The target is thiamine biosynthesis protein ThiS from Thermoplasmata.

Target sequence: MIEVNGKQVEWRKDETVDGLLKRMGYSFPIVIVRVNDRVVPYTEFSRFVVPDNSKIDVVRLVSGG

Starting minibinder sequence: MSELGRRREFERLARLVFKAGFRFFLEDPNISLAEFVRRVARSGIRGSEATIREYANKQYNMMRDIFADPRKKARARRFLEYI

Predicted starting complex, target first:
């Protein structure tokens, strides 16, 4: 299991940040992502593999928040 | 600081850096990384300067990608006009 924005989510082996974002329903994601207190650069989303038992914070930059 | 507090601060800083950074790219689409980071750090965002510089550094290539893609640029511009 992993924790995305405080919620438990199924961990998938070899899933990258962009794969996780797509599975969570983000299309064209303009987001900032932190995995275990490490900010993941946008250019690394397609190759950063999310570890099991990670805490992930996703900040939408195109939203009414 | 609690975990909720750290997450809220991350969210606040990430959004403010994005808003400032988008404006600086509108003003100078060819802005260098060093100048971009410097301008964001001087933009009046409250927080650790080191953290603000780190976030600006990590958002720079996203800004370049946004500005190279008319659909992404338009979406970001509309978002910033509503806030």
């Amino acid at each position: 299991m992993i924790e995305v924005n405080g919620k438990q989510v199924e961990w998938r082996k070899d899933e990258t940040v962009d794969g996780l974002l797509k599975r969570m329903g983000y299309s064209f994601p303009i987001v900032i992502v932190r995995v275990n207190d490490r900010v993941v650069p946008y250019t690394e989303f397609s190759r950063f593999v999310v570890p099991d038992n990670s805490k992930i914070d996703v900040v939408r930059l195109v939203s009414g928040g | 600081m609690s975990e909720l507090g750290r997450r809220r601060e991350f969210e606040r800083l990430a959004r403010l850096v994005f808003k400032a950074g988008f404006r600086f790219f509108l003003e100078d689409p060819n802005i260098s990384l060093a100048e971009f980071v410097r301008r964001v750090a001087r933009s009046g965002i409250r927080g650790s300067e080191a953290t603000i510089r780190e976030y600006a550094n990590k958002q720079y290539n996203m800004m370049r990608d946004i500005f190279a893609d008319p659909r992404k640029k338009a979406r970001a511009r509309r978002f910033l006009e509503y806030i």

All structures and binding effects described here are predicted by computation, not measured in a laboratory.

Problem 1. What happens when the binder's third helix receives the mutation Lys58 to Ala?

Solution. The modelled interface improves. Lysine lies against target Val39 and Pro41 and hydrogen-bonds to the Val39 backbone. Alanine trades these contacts for a backbone-to-backbone hydrogen bond with target Tyr42, while binder Glu54 comes to rest on Val39. A small side chain probably lets the helix sit closer to the target. This variant becomes the parent, the design on which further mutations are made.

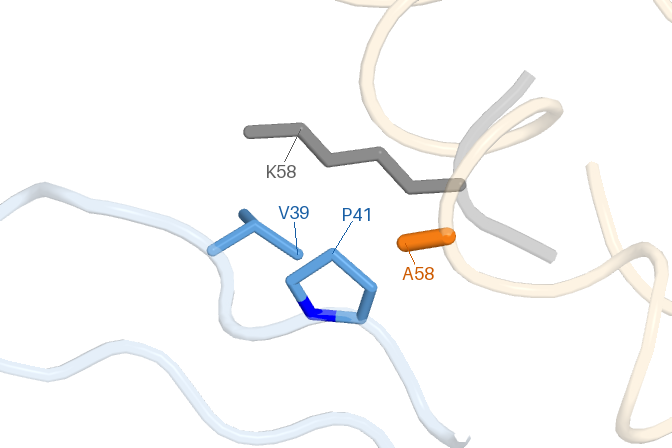
Lys58 to Ala beside target Val39 and Pro41, with the old side chain gray, the new one orange and target residues blue. Each close-up shows one of several predicted models, with close polar atoms joined by dashes; the text follows the consensus of the predictions, so the two can differ.

Problem 2. One turn along the same helix, how does Met62 to Gln fare?

Solution. It scores about level with the parent, which is retained. Glutamine keeps methionine's contacts with target Ile30 and Tyr42 and adds a hydrogen bond to the backbone of target Val31. The cost of removing water from the amide may offset that bond.

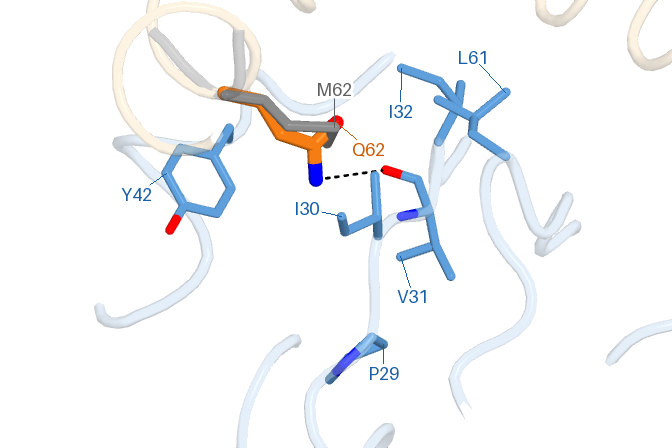
Met62 to Gln near target Ile30, Val31 and Tyr42.

Problem 3. Does Ile66 to Val, also in the third helix, make a difference?

Solution. The modelled interaction is essentially unchanged. Both branched side chains touch Ile30 on a target strand, so isoleucine's extra carbon appears dispensable. The parent keeps Ile66.

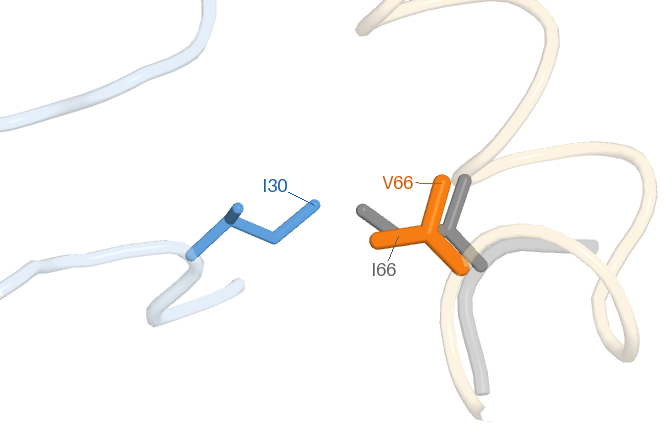
Ile66 to Val beside target Ile30.

Problem 4. In the binder's first helix, what is the effect of Phe10 to Ile?

Solution. Neither version is clearly superior by the score, and Phe10 stays. The ring spreads across target Ile32, Val33, Arg34, Asp57 and Val59, whereas isoleucine reaches only Arg34. Binder Glu3 also leaves target Lys55. New contacts may compensate: binder Arg6 forms a salt bridge with target Asp57, binder Tyr55 hydrogen-bonds to target Arg34, and binder Gln59 meets target Leu61.

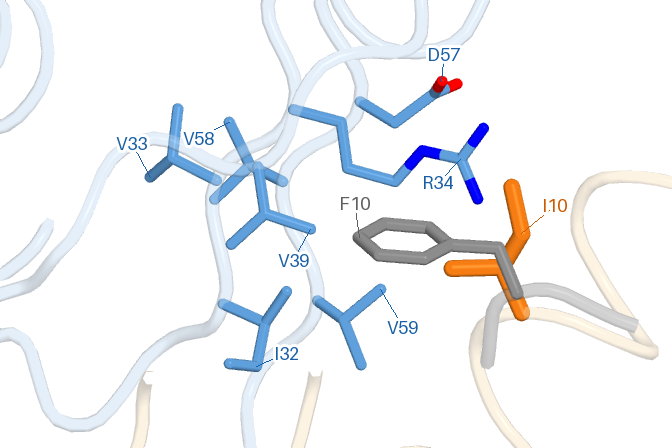
Phe10 to Ile among target Ile32, Arg34, Asp57 and Val59.

Problem 5. Asp65 to Lys reverses a charge on the third helix. What follows?

Solution. The mutation is expected neither to help nor to hurt. Aspartate both touches and hydrogen-bonds to target Tyr42, and lysine preserves only the touch. That bond and the sign of the charge thus seem to matter little. Asp65 remains.

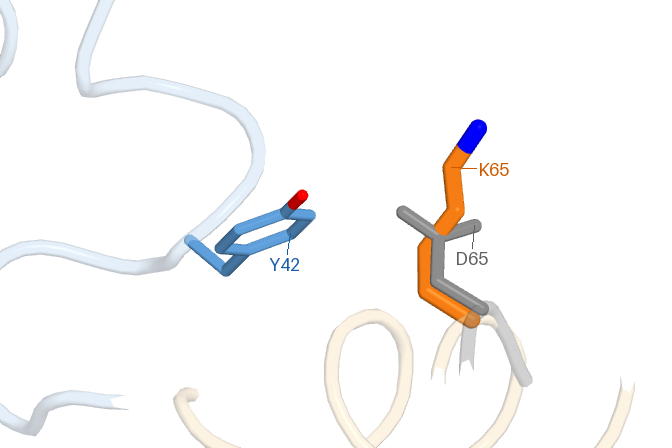
Asp65 to Lys beside target Tyr42.

Problem 6. This trial combines Ala58 to Asn with Met62 to Tyr. How does the pair compare with the parent?

Solution. It scores below the parent and is dropped. Asparagine touches target Val39 but loses the backbone bond to target Tyr42. The new tyrosine keeps target Ile30 and Tyr42, adds Val31 and Ile32, and hydrogen-bonds to the Val31 backbone. Meanwhile, binder Arg6 loses its salt bridge with target Asp37, and binder Glu54 leaves Val39. Two larger side chains may crowd this helix face, though neither can be blamed alone.

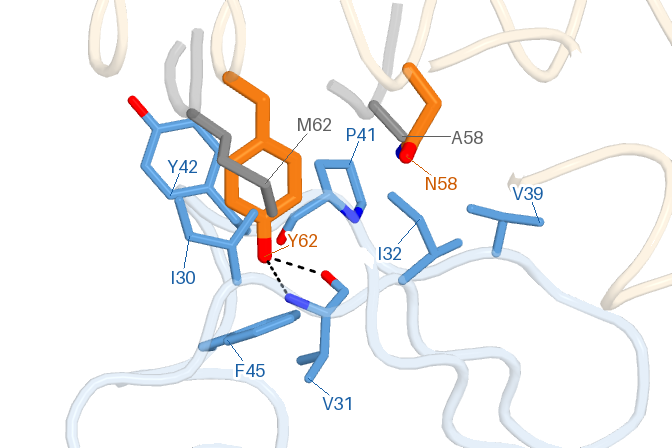
Ala58 to Asn and Met62 to Tyr near target Ile30, Val31, Ile32, Val39 and Tyr42.

Problem 7. What does a larger ring do in the mutation Phe10 to Trp?

Solution. The modelled interaction gets weaker, so the parent stands. Tryptophan covers much the same strand surface, exchanging target Val33 for Val58. Nearby, binder Arg7 gains a hydrogen bond to target Asn5, but binder Glu3 and Arg6 part from target Lys55 and Asp37, respectively. Accommodating the bulkier ring may disturb the start of the first helix.

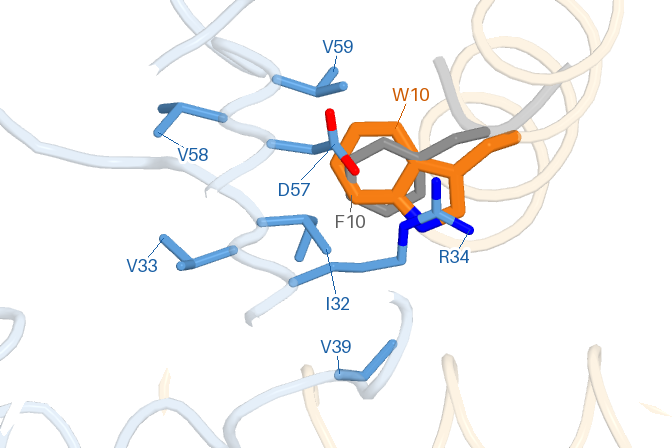
Phe10 to Trp among target Ile32, Arg34, Asp57, Val58 and Val59.

Problem 8. What comes of making Glu54 to Val and Ala58 to Ser together in the third helix?

Solution. The score hardly moves, and neither is kept. Valine has no lasting target contact where glutamate rests on target Val39. Serine only grazes target Val39, Pro41 and Tyr42, without alanine's backbone bond. Binder Met62 gains target Leu61, while binder Glu3 loses target Lys55. The lost contacts are perhaps minor or compensated.

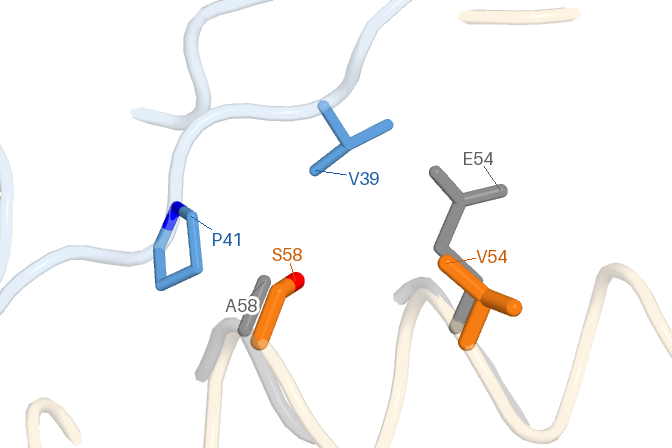
Glu54 to Val and Ala58 to Ser near target Val39 and Pro41.

Problem 9. How does the design respond to Asn61 to Arg in its third helix?

Solution. The modelled interface holds steady, and the parent is unchanged. Either side chain leans on Thr43 in a short target helix, and arginine's added length and charge find no new partner.

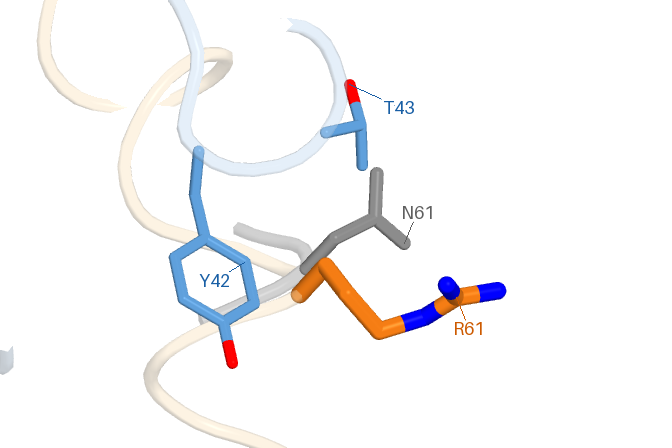
Asn61 to Arg beside target Tyr42 and Thr43.

Problem 10. What if that side chain is shortened instead, by Asn61 to Ala?

Solution. The variant roughly ties with the parent and is not adopted. Alanine merely brushes target Tyr42 and Thr43, which suggests that asparagine's firmer contact with Thr43 brings little net benefit.

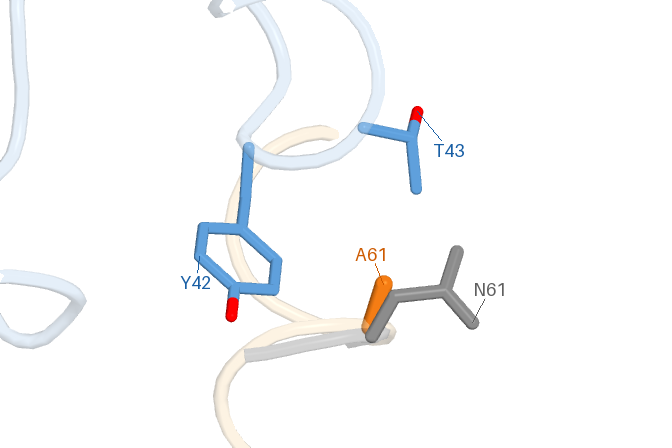
Asn61 to Ala beside target Tyr42 and Thr43.

Problem 11. In the binder's fourth helix, how does Phe79 to His score?

Solution. It comes out about even, leaving Phe79 in place. Phenylalanine lies along Leu61, Val62 and Ser63, where the target's last strand runs into its tail. Histidine keeps Val62 and hydrogen-bonds to the Leu61 backbone, and binder Met62 picks up Leu61. These gains may balance the lost packing.

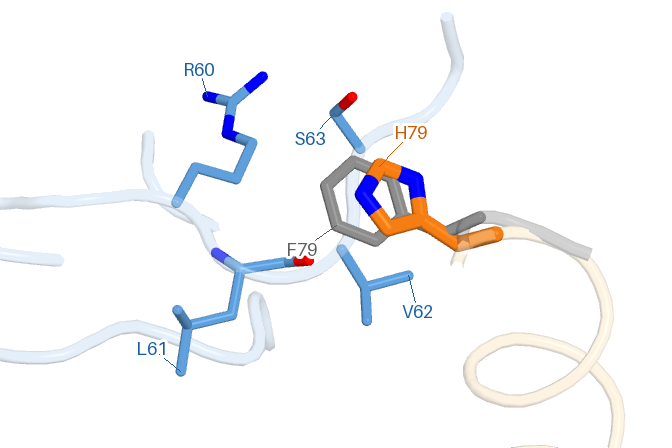
Phe79 to His near target Leu61, Val62 and Ser63.

Problem 12. What is predicted for Phe10 to Glu?

Solution. The modelled interface deteriorates sharply, and the mutation is rejected. The binder can no longer be placed reliably on the target, so its new contacts are unknown. Plausibly, a carboxylate is poorly suited to replace a ring lying against the target's nonpolar Ile32 and Val59 and acidic Asp57.

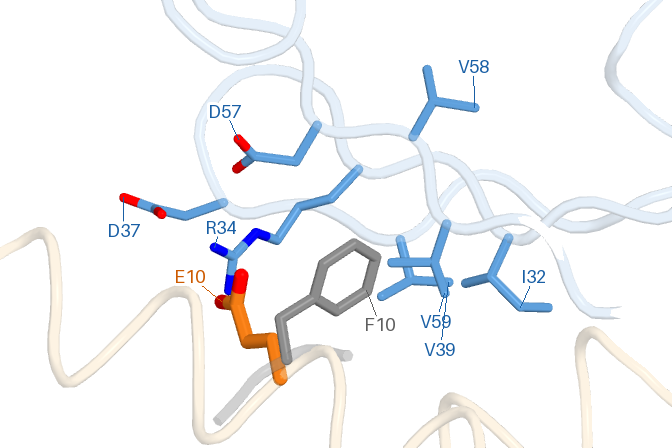
Phe10 to Glu overlaid on the parent's pose, near target Ile32, Arg34, Asp57 and Val59.

Problem 13. Farther along the first helix, what does Phe18 to Asp do?

Solution. It is expected to hurt, so Phe18 stays. The ring contacts a nonpolar patch of target Ile30, Leu61 and Val62. Aspartate keeps only Leu61 of these and hydrogen-bonds to the side chain and backbone of target Ser63, which binder Phe22 now touches too. Binder Ala58 loses its bond to target Tyr42, and binder Asp65 its packing there. The new polar bonds apparently cannot repay these losses.

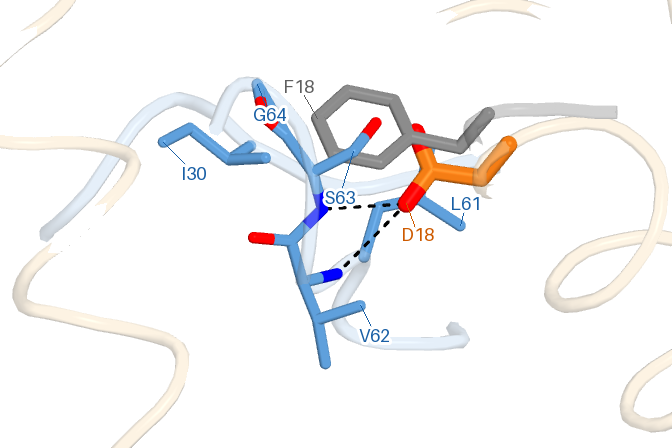
Phe18 to Asp near target Ile30, Leu61, Val62 and Ser63.

Problem 14. This trial pairs Tyr55 to Leu in the third helix with Phe79 to Val in the fourth. What is the result?

Solution. The modelled interaction gets stronger, and both mutations enter the parent. Leucine touches target Val39 as tyrosine does, while valine keeps target Val62 but gives up Leu61 and Ser63. Binder Phe10 gains target Val39, and binder Ala58 loses its backbone bond to target Tyr42. These contacts do not readily explain the gain, and neither mutation can be credited separately.

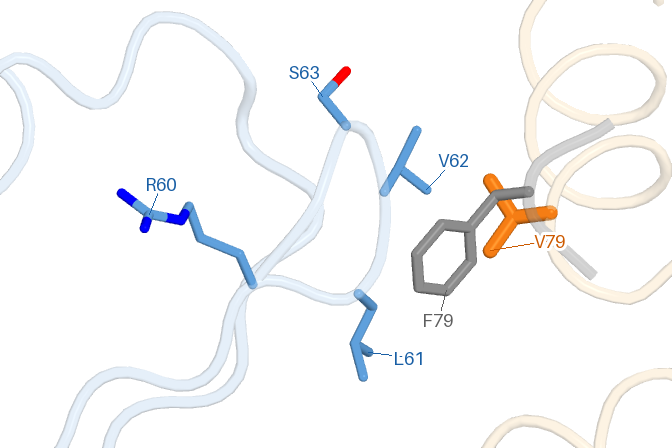
Phe79 to Val near target Leu61, Val62 and Ser63.

Problem 15. On this parent, how does Leu55 to Trp perform?

Solution. It scores far below the parent and is discarded. Leucine sits against Val39 in a target loop, but with tryptophan no dependable bound arrangement emerges. Since both leucine and tyrosine can be accommodated here, the double ring may exceed the available room.

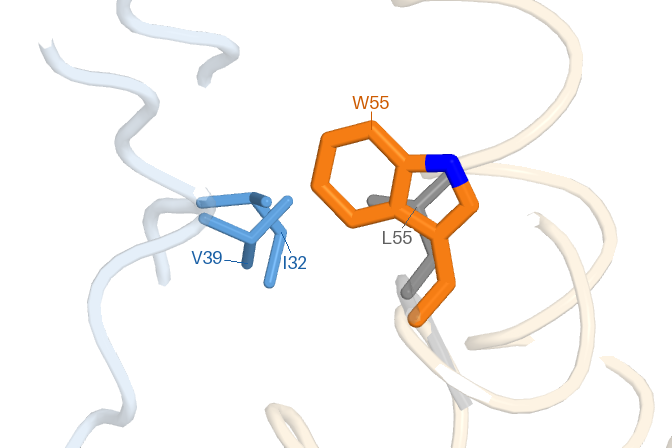
Leu55 to Trp near target Ile32 and Val39.

Problem 16. Asn61 to Gly removes a binder side chain altogether. What is the outcome?

Solution. The modelled interface improves greatly, making this variant the parent. Asparagine rests on target Thr43, whereas glycine only skims Tyr42 and Thr43. Binder Ala58 regains its backbone bond to Tyr42, and binder Val79 adds target Ile30 and Ser63, although binder Arg15 and Met62 lose target Val59 and Ile32, respectively. Glycine may permit a closer fit than even alanine, which makes no difference here, albeit on an earlier parent.

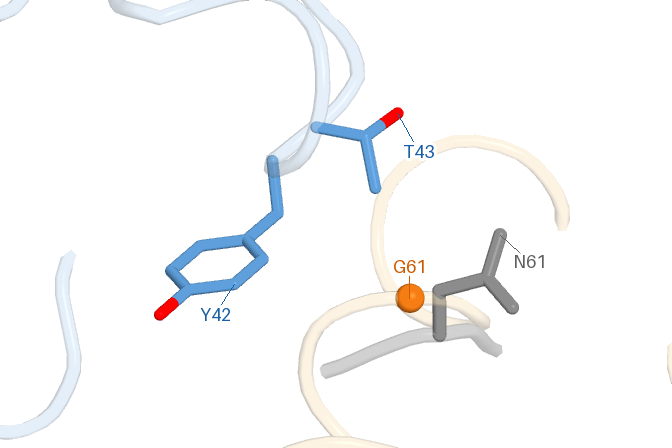
Asn61 to Gly beside target Tyr42 and Thr43.

Problem 17. In the first helix, what follows from Glu11 to Leu?

Solution. The variant is far inferior by the score, and Glu11 is retained. Both side chains touch target Val59, so the contacts leave the drop unexplained. A nonpolar neighbor evidently does not guarantee that a nonpolar replacement will suit.

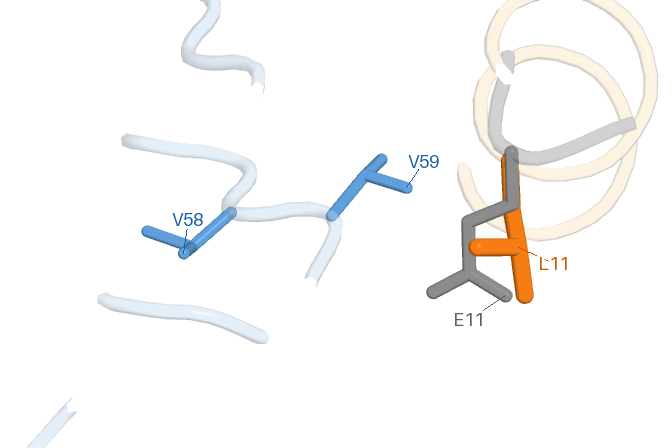
Glu11 to Leu beside target Val58 and Val59.

Problem 18. How do Leu55 to Tyr and Met62 to Val fare together?

Solution. The modelled interaction gets much weaker, and the pair is set aside. Tyrosine keeps target Val39 and adds Ile32, while valine holds target Tyr42 but loses Ile30. The binder shifts: its Arg15 gains target Val59, but its Phe10 leaves target Val39, its Phe18 leaves target Ile30, and its Glu54 loses a hydrogen bond to the Val39 backbone. Valine's short reach, tyrosine's bulk or both could be responsible.

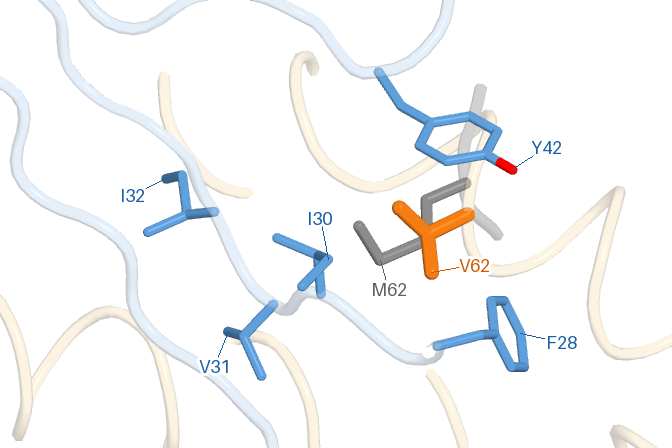
Met62 to Val near target Ile30, Ile32 and Tyr42.

The best design overall carries Tyr55 to Leu, Lys58 to Ala, Asn61 to Gly and Phe79 to Val. It scores far above the start, and its interface is predicted with confidence.

Final sequence: MSELGRRREFERLARLVFKAGFRFFLEDPNISLAEFVRRVARSGIRGSEATIRELANAQYGMMRDIFADPRKKARARRVLEYI

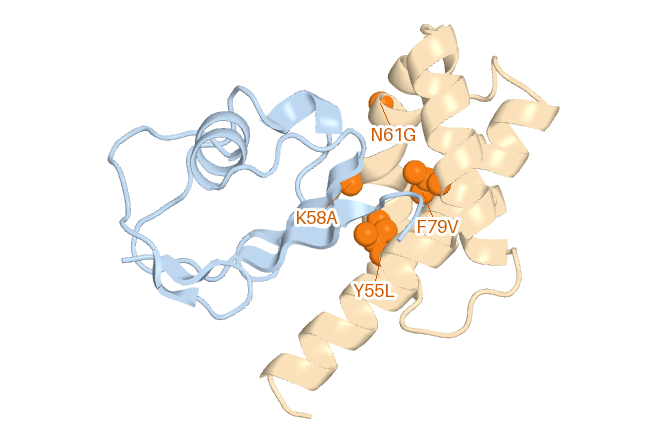
The whole final complex, with the target pale blue, the binder pale orange and side chains that differ from the start as orange spheres.

Against ThiS, the predictions favor a first helix that lays hydrophobic side chains across the target's strands: binder Phe10 and Ala14 over target Ile32 and Val59, and binder Phe18 over target Ile30 and Leu61. Isoleucine also serves at position 10. Binder Glu11 is preferred to leucine, for reasons that remain unclear.

On the third helix, they favor very small residues, Ala58 and Gly61, opposite the target stretch from Val39 to Thr43. Beside them, binder Leu55 covers target Val39, and a long, flexible methionine or glutamine at binder position 62 spans target Ile30 and Tyr42. Binder Val79 meets the target's tail, though its predicted benefit is seen only together with Leu55. Binder positions 65 and 66 tolerate the mutations tried.

The predictions argue against acidic residues at binder positions 10 and 18, tryptophan at 10 or 55, and the pairings of Asn58 with Tyr62 and Tyr55 with Val62. Overall, they appear to reward a close fit over the target's nonpolar surface more than added bulk or extra side-chain hydrogen bonds.